The binder covers a mostly helical surface of the DUF6455 family protein from Sulfitobacter sediminilitoris, where aromatic and aliphatic side chains lie among charged ones.

Target sequence: MGPSMSEDWIRRFDERMALWRSMRSVTGAELAYGRHSKDVQEDIRKGIITCHECSATRACRLWLADAAQGTPPPFFCPNRERFIRLSEMASVH

The starting binder is a 120-residue nanobody: QVQLQESGGGLVQAGGSLRLSCAASGSDFFIIKTDWDRQAPGKQRELVATITSSGSTKYADSVKGRFTISRDNAKNTVYLQMNSLKPEDTAVYYCNALVVDFSGTRRNYWGQGTQVTVSS

Folding the sequences together gives this model.
């Protein structure tokens, strides 16, 4: 694990988090006010890890290029059910 | 804001064991990756072990089989179990954590370091 491996890991993580942020925005899954329960925080943590490890990132980028705001998450997304749950929480407030 | 506190260092005889801890304090974040580095006097800092939030681990060859990195998500704490210690393991050990907020925006934090001294 040299510096170049560490730099590659960080670069890849940042690229995947750009997808995480875009998917949350497009699907309406951004919580506008902090959700503080342990269950919601754990759900978000799992969502971030899932996007970081996702094997469908090319499909994700192509989908995001064309998606309108408010579009439901695509069937290929491993976070699909999570984005649905989070968007429902966000729409309540 | 995140603060990292290392603990568990000290003086131990060769062949002994120590368990280092890296505890993160703060709210509305989580640790996605933690490295343990060490630096002996007059030497460059070197990576000892890493653990990611998915549980993936990697070790420096010099510690493989003797050191184990682990995490406790509930306590926001990462551990380094150091067994079969040798005098060449003597160093200041630092934890380096990649911390993320809910948007996935990351920051790096370093602990202050904890001294490990292994005597013959």
């Amino acid at each position: 694990m040299g510096p170049s491996m560490s730099e590659d890991w960080i670069r890849r993580f940042d690229e995947r988090m750009a997808l995480w942020r875009s998917m949350r925005s497009v699907t309406g899954a951004e919580l506008a006010y902090g959700r503080h329960s342990k269950d919601v925080q754990e759900d978000i943590r799992k969502g971030i890890i899932t996007c970081h490890e996702c094997s469908a990132t090319r499909a994700c980028r192509l989908w995001l290029a064309d998606a309108a705001q408010g579009t439901p998450p695509p069937f290929f997304c491993p976070n699909r059910e999570r984005f649905i749950r989070l968007s429902e929480m966000a729409s309540v407030h | 804001q995140v603060q990292l506190q290392e603990s568990g260092g000290g003086l131990v005889q060769a062949g002994g064991s120590l368990r280092l801890s890296c505890a993160a304090s703060g709210s509305d974040f989580f640790i996605i990756k933690t490295d343990w580095d060490r630096q002996a006097p007059g030497k460059q800092r070197e990576l000892v072990a890493t653990i990611t939030s998915s549980g993936s681990t990697k070790y420096a060859d010099s510690v493989k089989g003797r050191f184990t990195i682990s995490r406790d998500n509930a306590k926001n704490t990462v551990y380094l179990q150091m067994n079969s210690l040798k005098p060449e393991d003597t160093a200041v050990y630092y934890c380096n954590a990649l911390v993320v907020d809910f948007s996935g925006t990351r920051r790096n934090y370093w602990g202050q370091g904890t001294q490990v001294t292994v005597s013959s």

Numbering runs sequentially along each chain, not by an antibody scheme. All structures and effects on binding are computed judgments of a predicted interface, not measurements. Each variant is built on the best design so far, the incumbent.

## Variant 1

The L98V+S103E+T105W variant looks like a better binder than the starting design in prediction, and becomes the incumbent. In CDR3, Val98 keeps target Trp9 and adds Met5. Trp105 lies against target Arg21, which threonine only grazed, plausibly because a broad ring suits arginine's flat face. The backbone hydrogen bond to Arg21 passes from binder position 103 to Gly104.

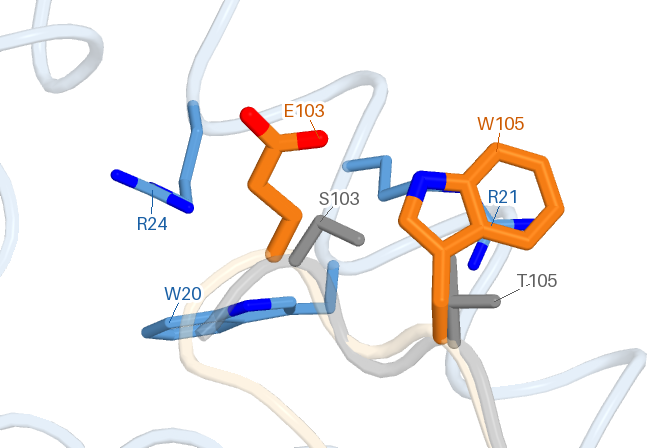
S103E+T105W, with old side chains gray, new ones orange, and target Trp20, Arg21 and Arg24 blue. Only one of the repeated predictions is pictured each time, with dashes for its possible hydrogen bonds; the text goes by what most predictions agree on, which may be fewer bonds.

## Variant 2

Think of F30Y+D35I+D101Y+F102H as a large downgrade to predicted binding. In the incumbent, Phe30 rests on target Arg45 and Ile48, Phe102 rests on Gln41 and Ile44, and Asp35 hydrogen-bonds to Ser4. The variant cannot be placed reliably, so contacts cannot explain the loss.

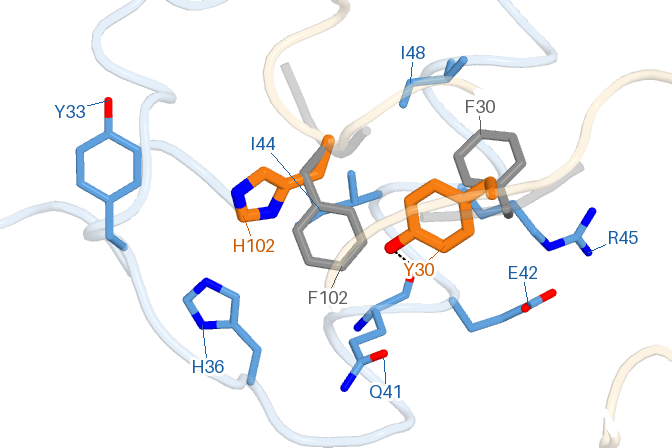
F102H+F30Y near target Gln41, Ile44, Arg45 and Ile48.

## Variant 3

D28G+F30I+G104A+N108Y in the binder: predicted to bind far more poorly than the incumbent. In CDR1, Ile30 keeps target Arg45 but loses Ile48. Ala104 adds contact with target Met17, Trp20 and Ile48, yet binder Phe102 loses its backbone bond to Trp20, and Arg106 its packing against target Ile10 and Asp14. Even a methyl at 104 may displace CDR3.

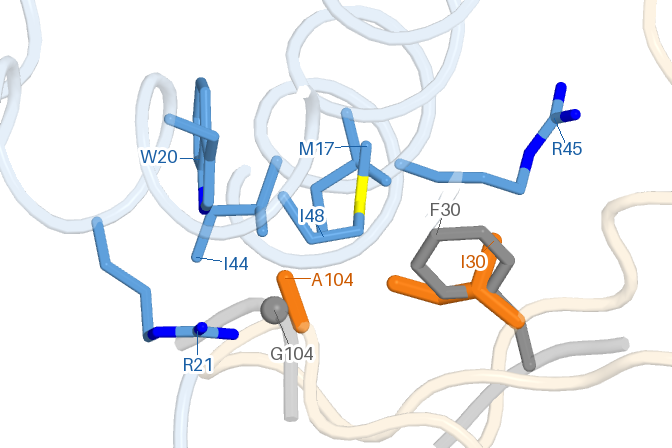
G104A+F30I with target Met17, Trp20, Arg45 and Ile48.

## Variant 4

Introduced into the binder, F30D+S53A+N96R+D101L gives a computed affinity that is badly compromised. Asp30 forms salt bridges with target Arg45 and Lys46 but gives up Ile48. The binder shifts, and its Phe102 loses the backbone bond to target Trp20. Charge pairing may be a poor substitute for covering this nonpolar patch.

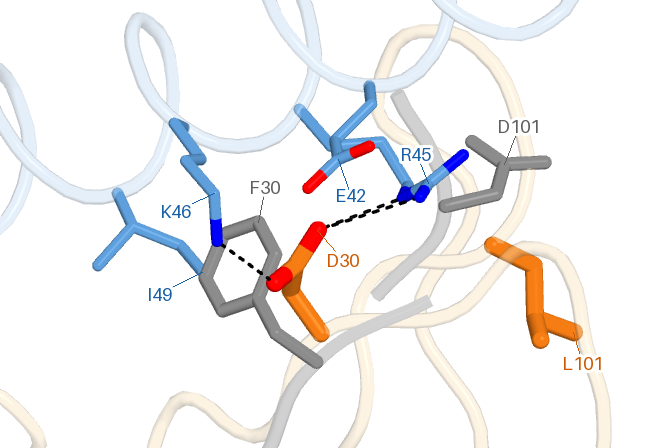
F30D+D101L near target Arg45 and Lys46, with the old binder laid onto the new pose.

## Variant 5

With S53N+F102I+G104E, modelled binding is greatly diminished. Glu104 gains salt bridges to target Arg21 and Arg24, but Ile102 lacks the backbone bonds of its predecessor. The binder moves, parting its Val100 from target Ile48 and its Trp105 from Arg21. Accommodating glutamate may cost more than its bridges return.

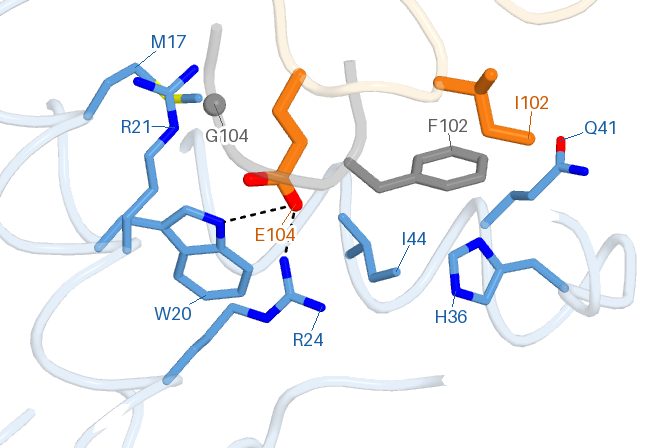
G104E+F102I with target Trp20, Arg21, Arg24 and Gln41.

## Variant 6

In terms of binding the target, D28S+D35T is expected to make the binder inferior to the incumbent. Neither new CDR1 residue holds a lasting contact, whereas Asp35 bonded to target Ser4 and Asp28 skimmed Arg35 and Gln41. These losses seem to outweigh binder Phe30 reaching Gln41.

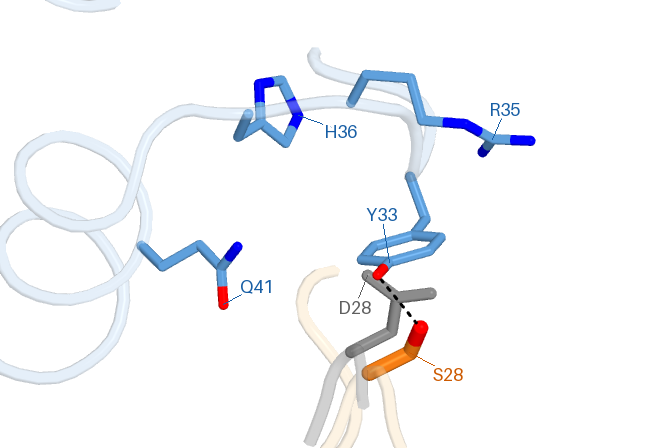
D28S near target Arg35 and Gln41.

## Variant 7

The K33R+N108I variant looks like a better binder than the incumbent in the model, and both swaps carry forward. Arg33 keeps target Trp9 and adds Met5. Ile108 settles against target Ile10, which asparagine only brushed. That nonpolar match may help offset binder Arg106 leaving Ile10 and Val100 leaving target Ile48.

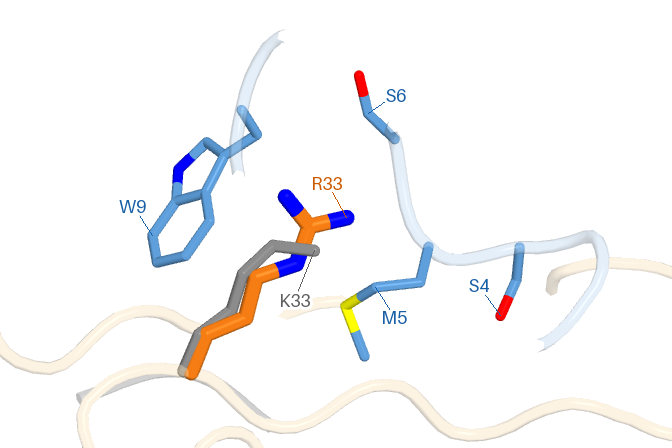
K33R beside target Met5 and Trp9.

## Variant 8

Think of F30Y+V98L+F102Y+W105N as a steep downgrade to computed binding. Tyr30 adds a hydrogen bond to the backbone of target Gln41, while Tyr102 loses contact with that residue. Leu98 trades target Ile10 for Phe13. Asn105 scarcely reaches target Arg21, so removing the tryptophan is one plausible cost.

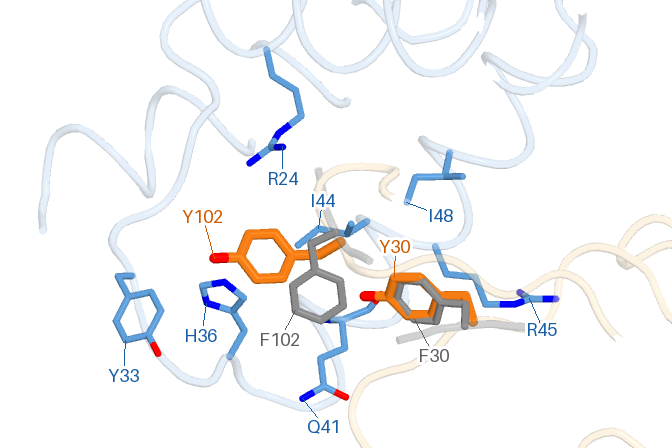
F102Y+F30Y with target His36, Gln41, Ile44 and Arg45.

## Variant 9

I32Q+V98N+F102Y in the binder: expected to bind much more weakly than the incumbent. Gln32 still meets target Trp9 and Phe13, but Asn98 keeps only Trp9, losing Met5 and Ile10. Tyr102 gains hydrogen bonds to target Arg24 and Gln41. These probably cannot repay placing polar amides against a hydrophobic surface.

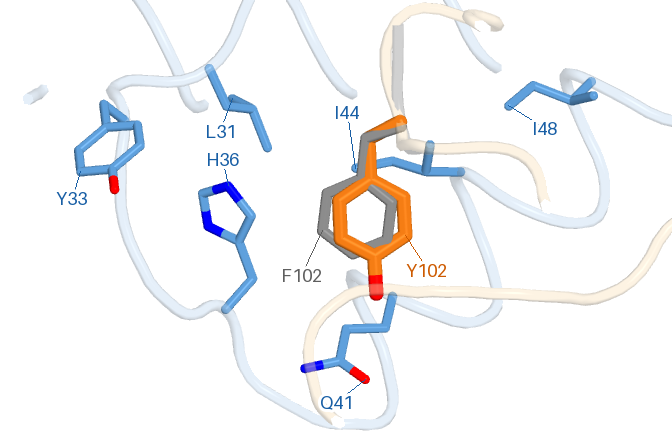
F102Y near target His36, Gln41 and Ile44.

## Variant 10

Introducing D28M+S53T+S54N+F102S gives an improved predicted affinity and a new incumbent. Ser102 keeps the backbone bond to target Trp20 while vacating His36, Gln41 and Ile44. Binder Phe29 takes over the last two and forms a backbone bond to target Arg45, suggesting that the smaller residue makes room for CDR1. Met28 drops the aspartate's contacts with target Tyr33 and Gly34. In CDR2, Thr53 and Asn54 preserve contacts with target Ile49 and Glu53.

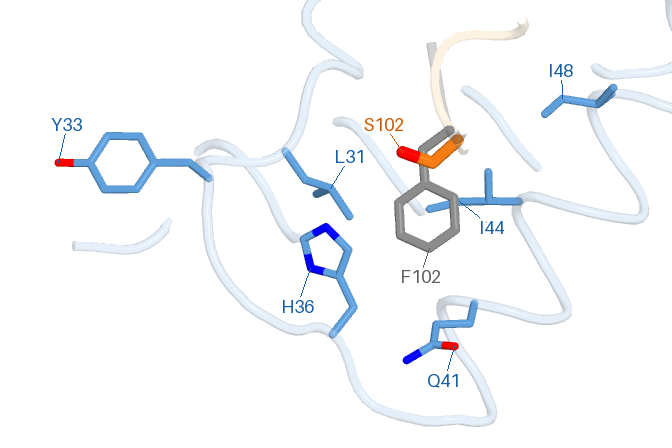
F102S near target His36, Gln41 and Ile44.

## Variant 11

Here the swaps are F29N+F30Q+T53V, and modelled binding is sharply diminished. Asn29 abandons target Gln41, Ile44 and Arg45. Gln30 hydrogen-bonds to Arg45 but uncovers Ile48 and Ile49. Although Val53 touches Arg45 and Ile49, it probably cannot replace the nonpolar surface of two rings.

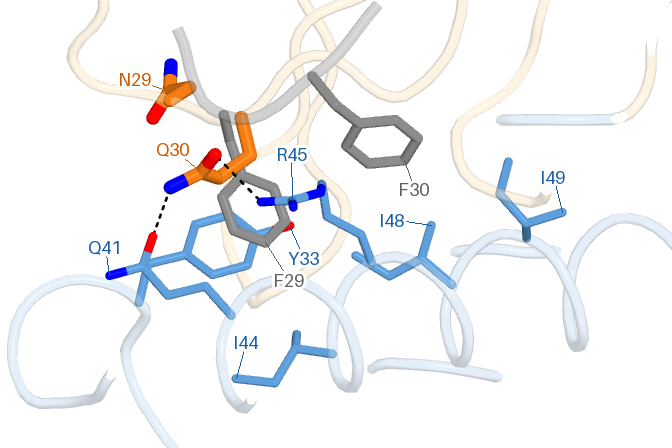
F29N+F30Q with target Ile44, Arg45, Ile48 and Ile49.

## Variant 12

For binding the target, E103Q+G104D is predicted to make the binder far inferior to the incumbent. Gln103 lets go of target Arg21. Asp104 bonds to target Trp20, Arg21, Arg24 and Tyr33, where glycine made only light contacts, but the binder repositions and its Phe29 loses Gln41 and Ile44. Local gains again seem to disturb the wider fit.

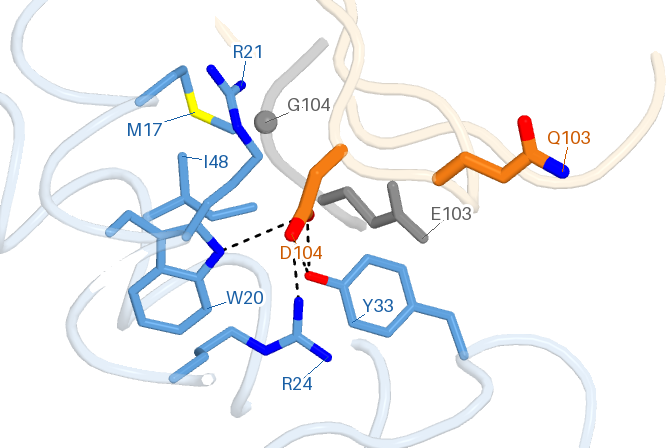
G104D+E103Q with target Trp20, Arg21, Arg24 and Tyr33.

## Variant 13

The D101S+R106K+I108G variant looks, by computation, like a much worse binder than the incumbent. No dependable arrangement emerges, leaving the cause uncertain. Glycine removes the side chain that met target Ile10, and lysine may not reproduce how Arg106 lies on target Phe13 while pairing with Asp14.

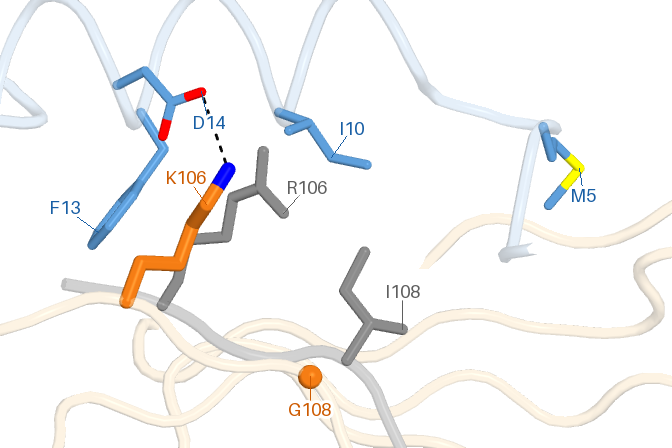
R106K+I108G near target Ile10, Phe13 and Asp14.

## Variant 14

Think of F30V+R33I+E103Y+R106Y as a major downgrade to expected binding. The replaced residues engaged target Trp9, Asp14, Arg21 and Ile48, among others, and tyrosine cannot keep the salt bridge to Asp14. The modelled complex is too uncertain to show which change matters.

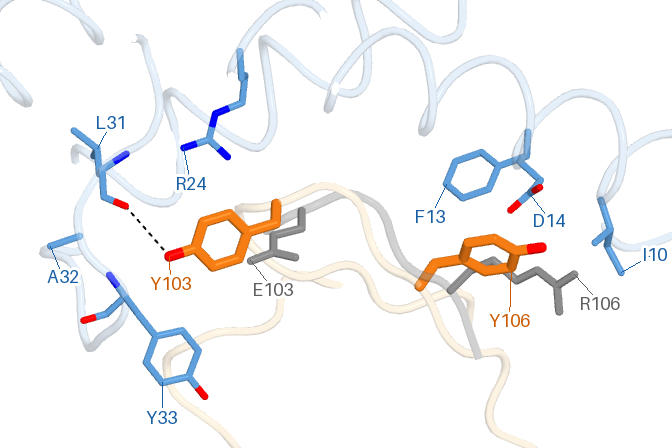
E103Y+R106Y near target Phe13, Asp14 and Arg24.

## Variant 15

V98L+G104R+R106S in the binder: predicted to be a far poorer binder than the incumbent. Ser106 lacks the charge to pair with target Asp14, and Arg104 would bring bulk and like charge near target Arg21. Both explanations are tentative, since the binder finds no reliable placement.

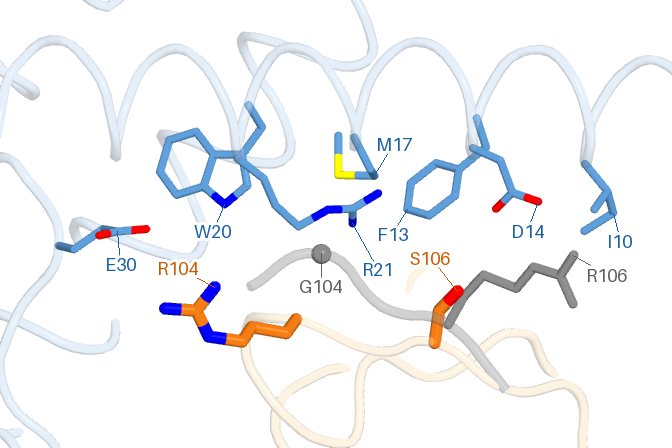
G104R+R106S near target Asp14 and Arg21, with the variant laid onto the earlier design's pose.

## Variant 16

Introduced into the binder, F30Y+S102Y+W105N leaves computed affinity severely compromised. Tyr30 exchanges target Ile49 for Ile44, and Tyr102 returns a ring to His36 and Ile44. Asn105 hydrogen-bonds to target Arg21 instead of lying against it, and binder Val100 loses target Ile48. The lost packing may outweigh the additions.

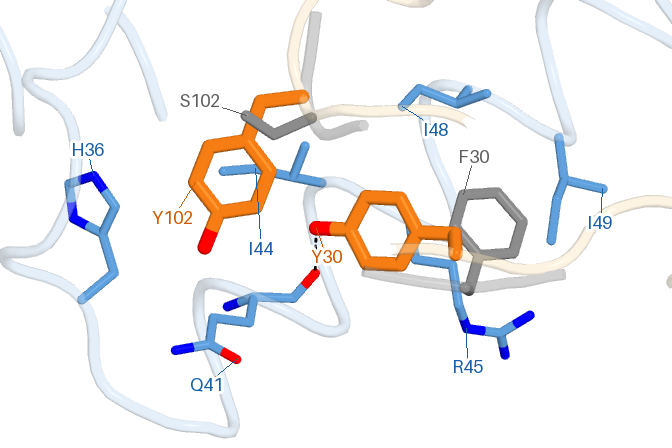
S102Y+F30Y with target His36, Ile44, Ile48 and Ile49.

## What the predictions favor

The best design is variant 10, predicted to bind far better than the start, with a confidently modelled interface. It carries D28M+K33R+S53T+S54N+L98V+F102S+S103E+T105W+N108I.

Final sequence: QVQLQESGGGLVQAGGSLRLSCAASGSMFFIIRTDWDRQAPGKQRELVATITTNGSTKYADSVKGRFTISRDNAKNTVYLQMNSLKPEDTAVYYCNAVVVDSEGWRRIYWGQGTQVTVSS

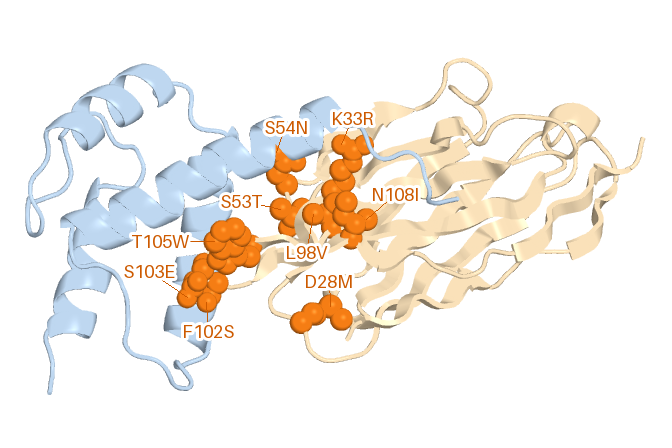
The final complex, with the target pale blue, the binder pale orange, and side chains changed from the start as orange spheres.

No swap is tested alone, so individual preferences are inferences. The predictions favor phenylalanines at binder positions 29 and 30, covering the target helix from Gln41 to Ile49. They also favor aliphatic residues at 32, 98, 100 and 108, against target Trp9, Ile10 and Phe13. Around these, binder Arg106 pairs with target Asp14, Trp105 covers Arg21, Arg33 rests on Trp9, and Thr53 and Asn54 meet Ile49 and Glu53.

In CDR3, the favored design has a small residue at 102 and glycine at 104, with backbone bonds to target Trp20 and Arg21. Every variant that replaces binder Phe30, Gly104, Trp105 or Arg106 fares far worse. The predictions also argue against putting polar residues on the hydrophobic patches, and against new salt bridges that come at the expense of existing packing.